Designing an antibody Fv against the exodeoxyribonuclease 7 small subunit

Target, from Gammaproteobacteria: MAKKTLHFEDSLHELEQLVERMEQGQLSLEESLKLFERGVQLSRFCQKALKEAEQKVQVLLEDRGEITLQPFTNDES

Starting Fv: VH: QVQLVQSGAEVKKPGSSVKVSCKASGYFTHLGTIHWVRQAPGQGLEWMGEIKLSKGATDYNQRFKGRVTITADESTSTAYMELSSLRSEDTAVYYCARLVPGEGGNTEIWGQGTLVTVSS VL: DIVMTQTPLSLSVTPGQPASISCRSSQSLVDSDGDNDLHWYLQKPGQSPQLLIYEASNRASGVPDRFSGSGSGTDFTLKISRVEAEDVGVYYCMQDLDDPDTFGQGTKLEIK

Here is the predicted structure of the unmutated complex.
Amino acid sequence: MAKKTLHFEDSLHELEQLVERMEQGQLSLEESLKLFERGVQLSRFCQKALKEAEQKVQVLLEDRGEITLQPFTNDES
Amino acid sequence: QVQLVQSGAEVKKPGSSVKVSCKASGYFTHLGTIHWVRQAPGQGLEWMGEIKLSKGATDYNQRFKGRVTITADESTSTAYMELSSLRSEDTAVYYCARLVPGEGGNTEIWGQGTLVTVSS
Amino acid sequence: DIVMTQTPLSLSVTPGQPASISCRSSQSLVDSDGDNDLHWYLQKPGQSPQLLIYEASNRASGVPDRFSGSGSGTDFTLKISRVEAEDVGVYYCMQDLDDPDTFGQGTKLEIK
Repeated sequence: MAKKTLHFEDSLHELEQLVERMEQGQLSLEESLKLFERGVQLSRFCQKALKEAEQKVQVLLEDRGEITLQPFTNDES
Repeated sequence: QVQLVQSGAEVKKPGSSVKVSCKASGYFTHLGTIHWVRQAPGQGLEWMGEIKLSKGATDYNQRFKGRVTITADESTSTAYMELSSLRSEDTAVYYCARLVPGEGGNTEIWGQGTLVTVSS
Repeated sequence: DIVMTQTPLSLSVTPGQPASISCRSSQSLVDSDGDNDLHWYLQKPGQSPQLLIYEASNRASGVPDRFSGSGSGTDFTLKISRVEAEDVGVYYCMQDLDDPDTFGQGTKLEIK
């Protein structure tokens, strides 16, 4: 129920639906601001989750001595 | 900002079925992953199963396998739990729940509960 | 099934005093990411359960900082630094490492 891994897929799905709702253009200013605020929160959560996943992949590749052939993502921090 | 509203209390006879609904409401009606948990009177909590809307996948507690069916309708933002072949020991409050992830901490939204009474 | 065992099952506390609840699992709750898949819930009288602590030590949004969780592996503790009247209810630990999700039997907290 509360596990982080489930949160990423659900958060990405929520963000997708939120974007669709905002693109329909039938929202009041107040509704639009609240959905935008939630969208920012979800985007930041998803970015953090992806960053953590990238770091785990980089550590695994370093353990196997394969880091020289992978895309660099180290400047994202 | 999301609320889960469940269907009303039901009185059922042994051997029948019940279908409890769980509707997301508010500014944004996202279901995500919906869990079902029950609580017999004066007893603890028992996880029944889940449905992941992003993947259309279900998972059930084996104690209920063959008796529980969890479904959802994204167009109405409503999840359903159906329990068949009801017994007196199925008398309980049935809850739906969804985790709401957040940068400042997670929250979990629970429905208000639905009392199902199974009696002859 | 992973069995969750709570102690004590009932606790009576004078307002302003600390409280401590223990939860033990029949097997380690450390997942492949190194996180403890152990969570704490409060069910206040007449209400639905609410998440207090997730992954052993993280407070859920809106949960007061007088609530804290600790422990790892098979032994976990929920602490309330100063009990208030609004803290009355039944506390459950729960694991979601392995299916099915399972709850402890509950600890009833009362005001003395």

The site spans the target's N-terminal loop, M1 to H7, and two helical stretches: one bearing acidic E9, D10 and E14 around H13, the other running from E31 through basic R38 and R44 to aromatic F45. Binder residues carry H: or L: for the heavy or light chain, target residues have no prefix, and numbering is sequential along each chain. All structures and binding effects here are model predictions, not experimental findings.

Each design modifies the incumbent, the best design so far. Initially that is the starting Fv, which the model cannot place on the target with confidence.

1. What happens with H to Y at position H:30, S to A at H:54 and E to D at H:103? Result: Predicted affinity increases, and this becomes the incumbent. A defined pose appears, with H:Y30 in CDR-H1 lying against H13, E14 and Q17 and hydrogen bonding to H13 and the D10 backbone. H:A54 in CDR-H2 meets D10 and H13, while H:D103 in CDR-H3 forms a salt bridge with R44. No single change can yet take the credit.

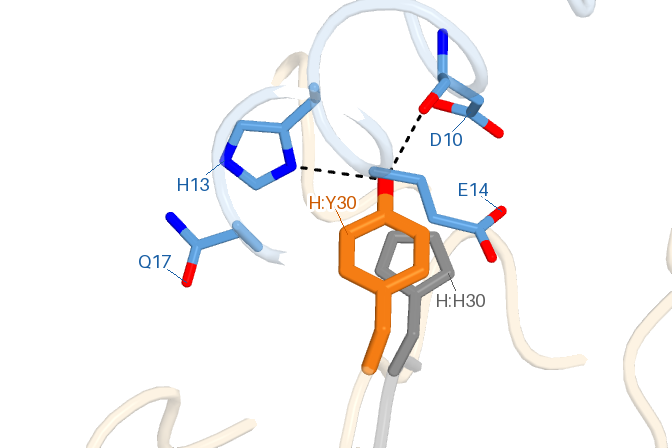
H to Y at H:30 beside D10, H13, E14 and Q17, with the old side chain gray, the new one orange and target residues blue. Throughout, dashed lines are the polar contacts of just the one model drawn; the discussion ignores those that don't recur across predictions.

2. What about Y to Q at position H:27, N to S at H:106 and H to W at L:39? Result: The ranking is about the same, so the incumbent stays. H:Q27 keeps the tyrosine's contacts with E31 and K34 but loses L35 and a backbone hydrogen bond to R21. The pose shifts, giving up packing on M1 and A2, perhaps offset by new contacts with D10 and L6.

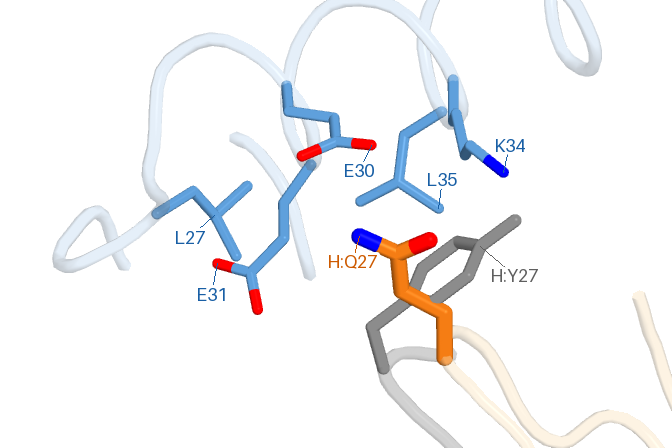
Y to Q at H:27, near E31, K34 and L35.

3. How does K to R at position H:55 fare? Result: It ranks lower and is dropped. H:K55 forms a salt bridge with E9. Arginine keeps the positive charge, yet the model no longer finds a reliable pose, so contacts cannot explain the loss.

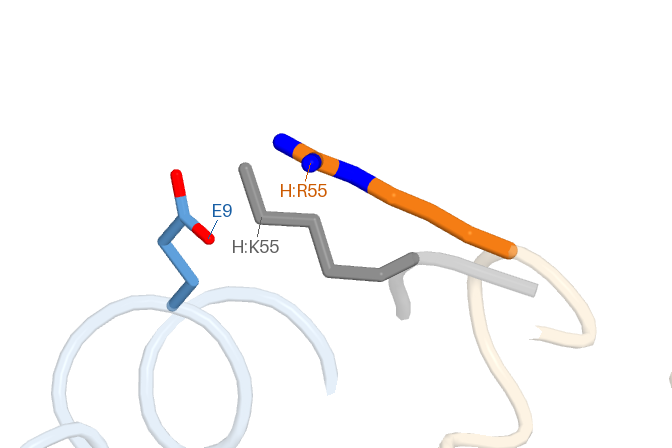
K to R at H:55 near E9, overlaid on the incumbent's pose.

4. What if K to R at position H:55 comes with G to Y at H:102? Result: Computed binding goes down sharply, and neither is kept. H:G102 only grazes F45 in the incumbent, and the new design cannot be placed confidently. The tyrosine appears to add to the arginine's cost in this background.

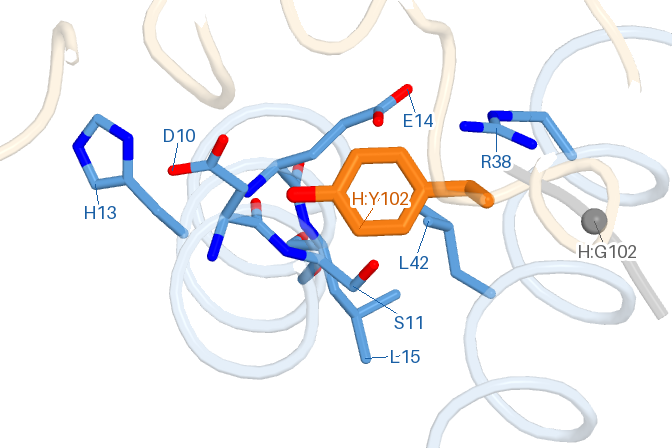
G to Y at H:102, overlaid on the incumbent's pose, with D10, E14, R38 and L42.

5. What does T to I at position H:33 do? Result: The design is more likely to bind, by the model, and becomes the incumbent. Isoleucine lacks the hydroxyl that lets threonine hydrogen bond to D10, and merely brushes that residue. H:D103 gains contact with Q41 but loses its R44 salt bridge, H:Y30 loses its bond to H13, and H:P101 loses packing on F45. These contacts do not explain the gain.

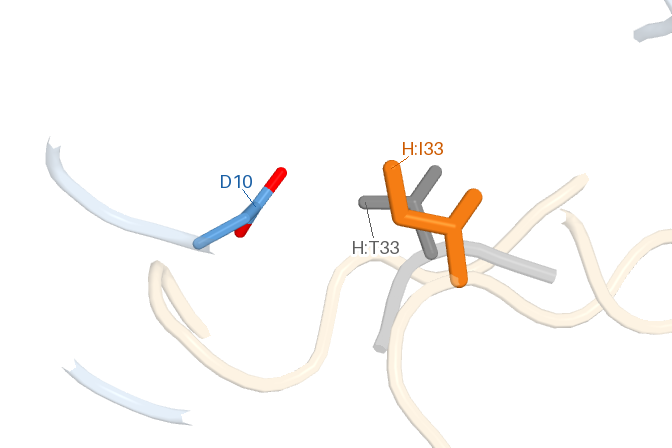
T to I at H:33, beside D10.

6. What follows from Y to N at position H:27 and S to L at L:32? Result: The pair is predicted to be very harmful and is discarded. No dependable pose remains. H:Y27 had rested on E31, K34 and L35, whereas L:S32 had no lasting contact. Since design 2 tolerates glutamine at H:27, losing the ring is not a sufficient explanation.

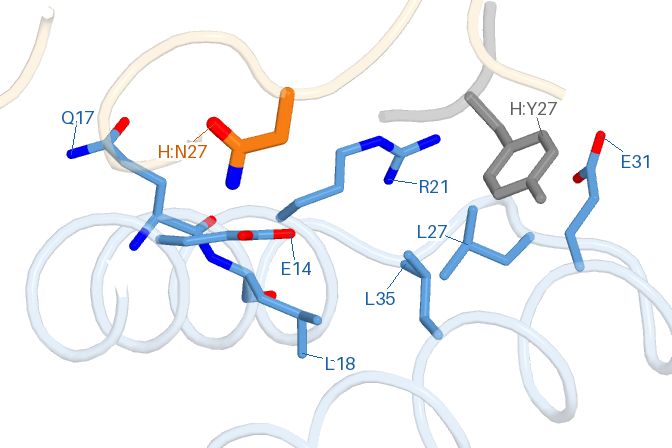
Y to N at H:27, overlaid on the incumbent's pose, with R21, E31 and L35.

7. How about D to E at position H:103 with T to L at H:107? Result: Predicted affinity decreases greatly, and the incumbent stands. Beforehand, H:D103 touches Q41 and H:T107 makes no persistent contact. Afterwards the pose is uncertain, leaving the effects of the longer acid and the added hydrophobic group unresolved.

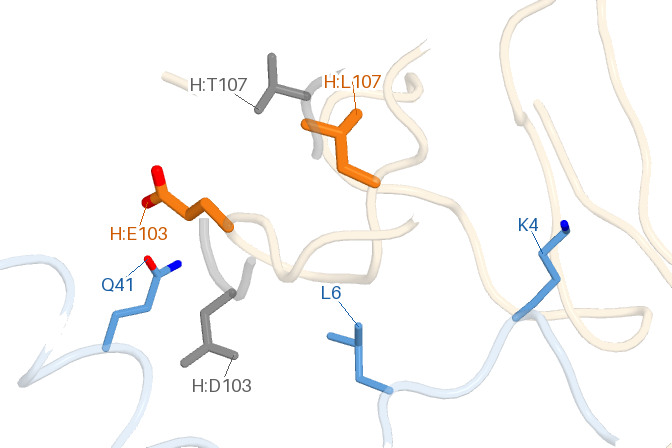
D to E at H:103 and T to L at H:107, with K4, L6 and Q41.

8. What comes of Y to H at position H:30, A to S at H:54 and V to L at H:100? Result: The design ranks far lower and is set aside. It has no trustworthy pose. Two changes restore starting residues where H:Y30 and H:A54 cover the helix around H13, while the third enlarges a residue that skims R38. Losing that helix coverage is a plausible cause, though not isolated here.

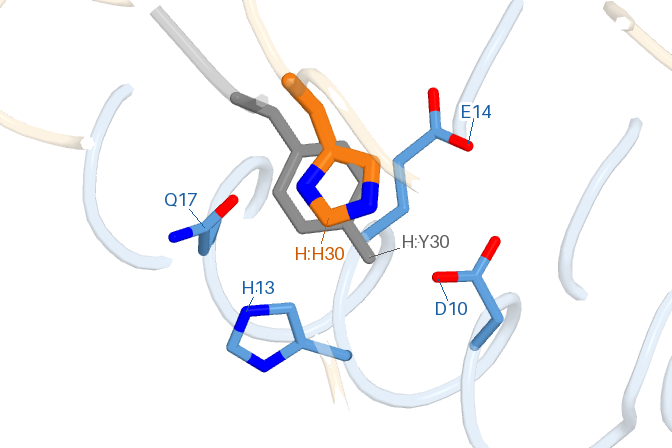
Y to H at H:30, beside D10, H13, E14 and Q17.

9. What happens with L to T at position H:53 and D to E at H:103? Result: Computed binding goes up, and both carry forward. The smaller, polar H:T53 lightly touches H13, where leucine had no stable contact, and H:E103 meets Q41 as aspartate did. Framework residue H:E74 gains packing on H13, while H:A54 loses D10. Glutamate is acceptable here, which casts suspicion on H:L107 in design 7.

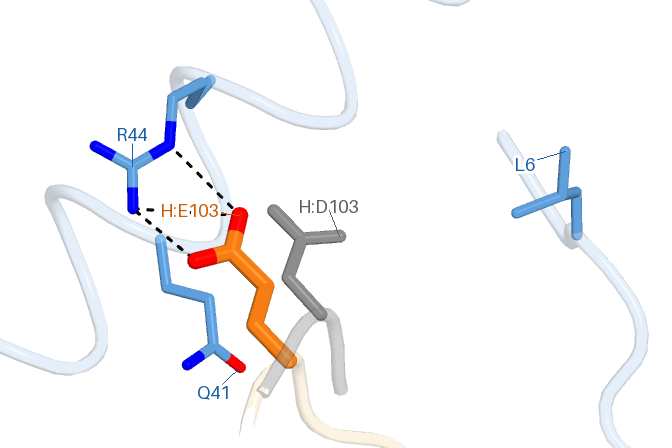
D to E at H:103, with L6, Q41 and R44.

10. How do I to N at position H:33 and G to R at H:102 fare? Result: Together they are predicted to be harmless but no better, so the incumbent remains. H:N33 grazes D10 just as isoleucine does. H:R102 brings a positive charge near R38, H:Y30 loses its bond to the D10 backbone, and H:E74 loses packing on H13. The contacts leave unclear why this costs so little.

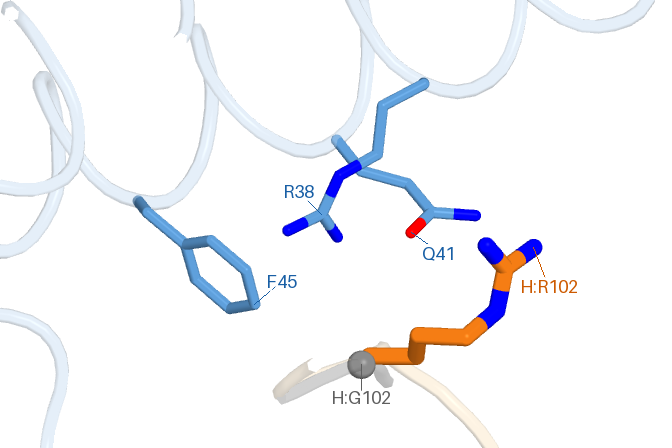
G to R at H:102, with R38, Q41 and F45.

11. What is the effect of N to Y at position H:106? Result: By the model, the design is less likely to bind, and it is dropped. Asparagine only skims A2 and K4, whereas the ring settles against K4 and F45, and packing on D10 and H7 grows elsewhere. However, H:Y27 loses its R21 bond and E31 contact, and H:E74 its packing on H13. Those losses may outweigh the gains.

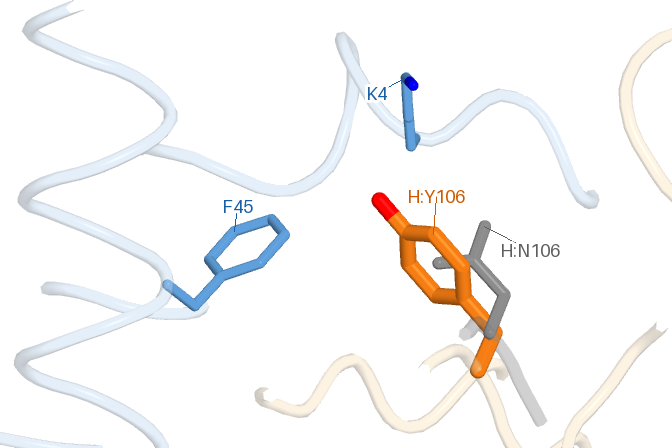
N to Y at H:106 near K4 and F45, with the old binder overlaid on the new pose.

12. What about Y to N at position H:30 with L to Y at H:99? Result: Predicted affinity decreases steeply, and neither is retained. H:N30 touches E14 and hydrogen bonds to Q17 but lacks tyrosine's hold on D10 and H13. H:Y99 meets H7 instead of A2, and the pose shifts, shedding contacts with M1, A2 and K3. Either change could contribute.

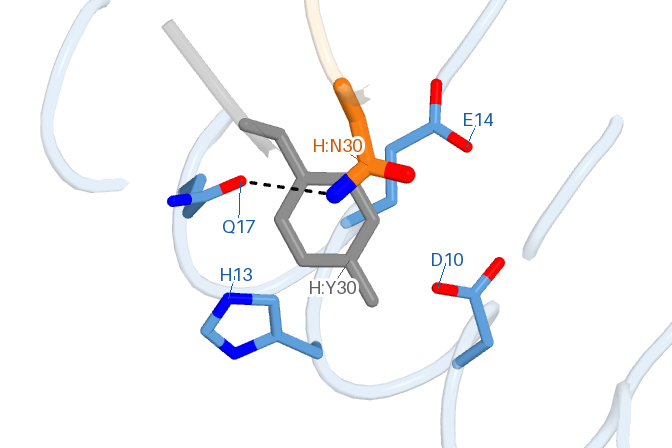
Y to N at H:30, beside D10, H13, E14 and Q17.

13. What does Y to S at position H:30 do alone? Result: It ranks far lower, so tyrosine stays. Serine hydrogen bonds to Q17 but gives up the bonds to D10 and the packing across H13, E14 and Q17, although H:A54 regains D10. Tyrosine probably suits this helix because its ring covers the surface while carrying a hydroxyl far enough to reach D10. That also fits the histidine and asparagine designs.

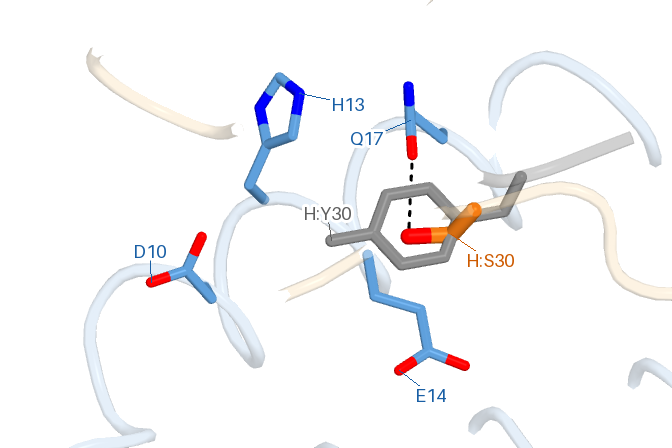
Y to S at H:30, beside D10, H13, E14 and Q17.

14. What if K to R at position H:55 accompanies P to L at H:101? Result: The pair is predicted to be helpful and gives the new incumbent. H:R55 forms a salt bridge with E9, which lysine by now only leans against. H:L101 keeps proline's backbone hydrogen bond to R38 and adds packing on K4 and F45. H:E103 also reaches F45, and H:Y30 and H:I33 close on D10. Given design 3, leucine's nonpolar packing is the likelier source of the gain, but the background has changed.

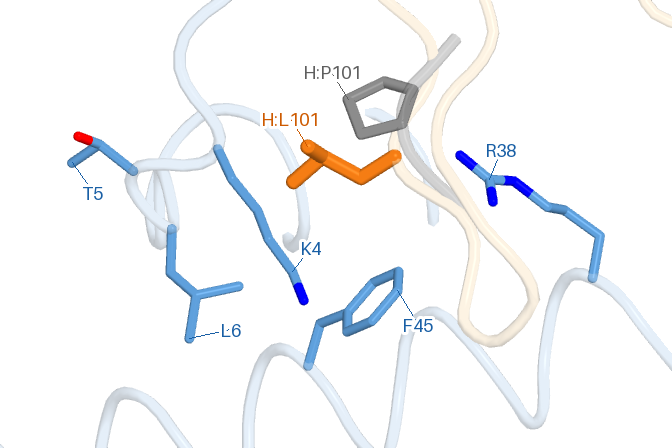
P to L at H:101, with K4, L6, R38 and F45.

15. What follows from A to Y at position H:54 and L to P at H:101? Result: Computed binding goes down, and the incumbent holds. H:Y54 spreads beyond H13 to E9 and D10, but H:R55 and H:I33 lose their packing on those acids. H:P101 keeps the R38 bond and lies along K4, T5 and L6, while both it and H:E103 lose F45. Displaced neighbors or the uncovered F45 could be responsible.

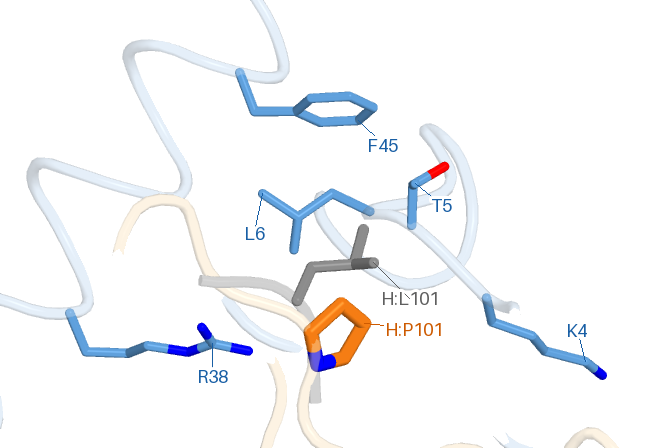
L to P at H:101, with K4, T5, L6, R38 and F45.

16. How about G to Y at position H:102 with D to Q at L:37? Result: Predicted affinity is essentially unchanged, and neither is adopted. Like glycine, H:Y102 only brushes R38, Q41 and F45. L:Q37 gives up the salt bridge to K3, and other packing on K3 and K4 thins, while H:E103 gains a backbone hydrogen bond to Q41. The K3 salt bridge seems dispensable here.

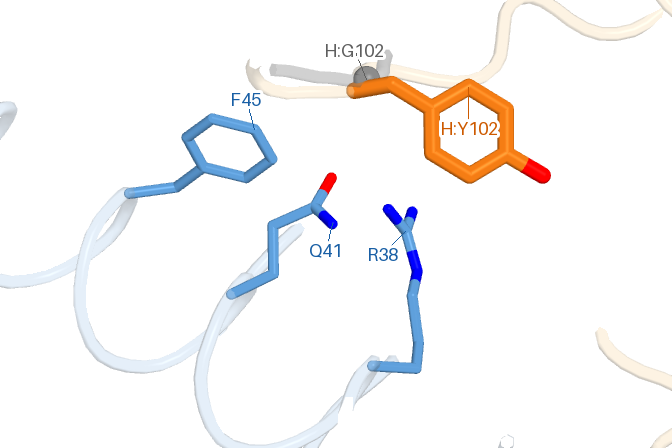
G to Y at H:102, with R38, Q41 and F45.

17. What does G to Y at position H:102 do by itself? Result: It ranks about level with the incumbent, which stays. Contact with R38, Q41 and F45 remains glancing, suggesting that the ring finds little to grip.

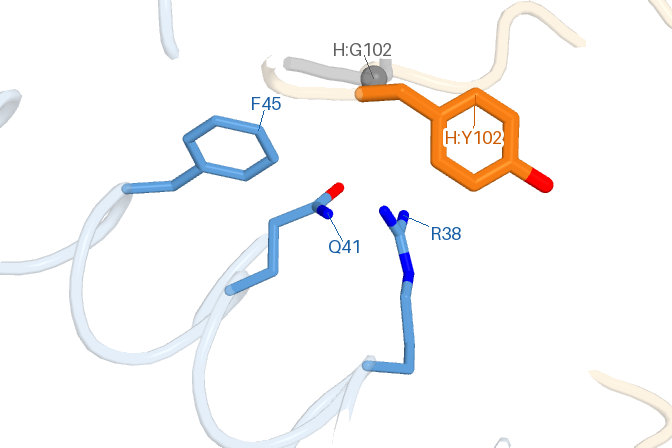
G to Y at H:102, near R38, Q41 and F45.

18. What happens with L to P at position H:101 and D to L at L:37? Result: The design ranks lower and is not kept. H:P101 holds the R38 bond and F45 but trades K4 for L6, and H:E103 loses F45. Uncharged L:L37 touches K3 without a salt bridge, and L:E55 loses its K3 contact. Since design 16 tolerates losing that bridge, proline is the likelier cause, though it is not isolated.

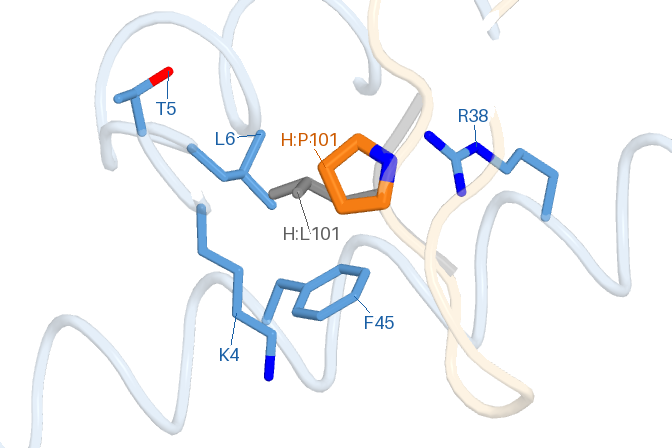
L to P at H:101, near K4, L6, R38 and F45.

Design 14 is the best overall, ranking far higher than the start, with a moderately confident predicted interface. It differs from the start by H:Y30, H:I33, H:T53, H:A54, H:R55 and H:L101.

Its sequence: VH: QVQLVQSGAEVKKPGSSVKVSCKASGYFTYLGIIHWVRQAPGQGLEWMGEIKTARGATDYNQRFKGRVTITADESTSTAYMELSSLRSEDTAVYYCARLVLGEGGNTEIWGQGTLVTVSS VL: DIVMTQTPLSLSVTPGQPASISCRSSQSLVDSDGDNDLHWYLQKPGQSPQLLIYEASNRASGVPDRFSGSGSGTDFTLKISRVEAEDVGVYYCMQDLDDPDTFGQGTKLEIK

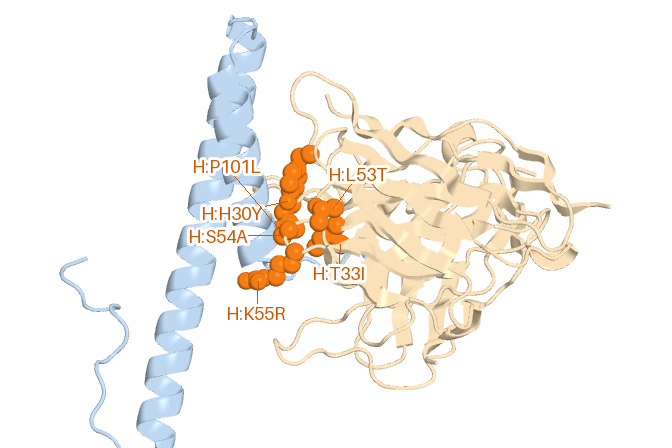
The whole final complex, with the target pale blue, the binder pale orange and side chains that differ from the start as orange spheres.

What does this target want from a binder? The predictions most clearly favor tyrosine at H:30, covering H13, E14 and Q17 and hydrogen bonding to D10. Nearby, they prefer isoleucine to threonine at H:33, where asparagine also seems tolerated. Leucine at H:101 against K4 and F45, threonine at H:53 and a small alanine at H:54 are favored too, though only on evidence from combined changes.

The modelled interface also uses aromatic H:Y27 and H:F28 around L35, and it matches charges: H:R55 with E9, H:R98 with E14 and H:E103 with R44. The target's N-terminus sits between the chains, with H:V37, H:W110 and L:M94 around M1, and L:D96 and L:D101 hydrogen bonding to its backbone.

The predictions argue against smaller polar residues at H:30, tyrosine at H:106 and, less certainly, proline at H:101. Bulk at H:102 brings no predicted gain, and arginine at H:55 appears acceptable only in a suitable background.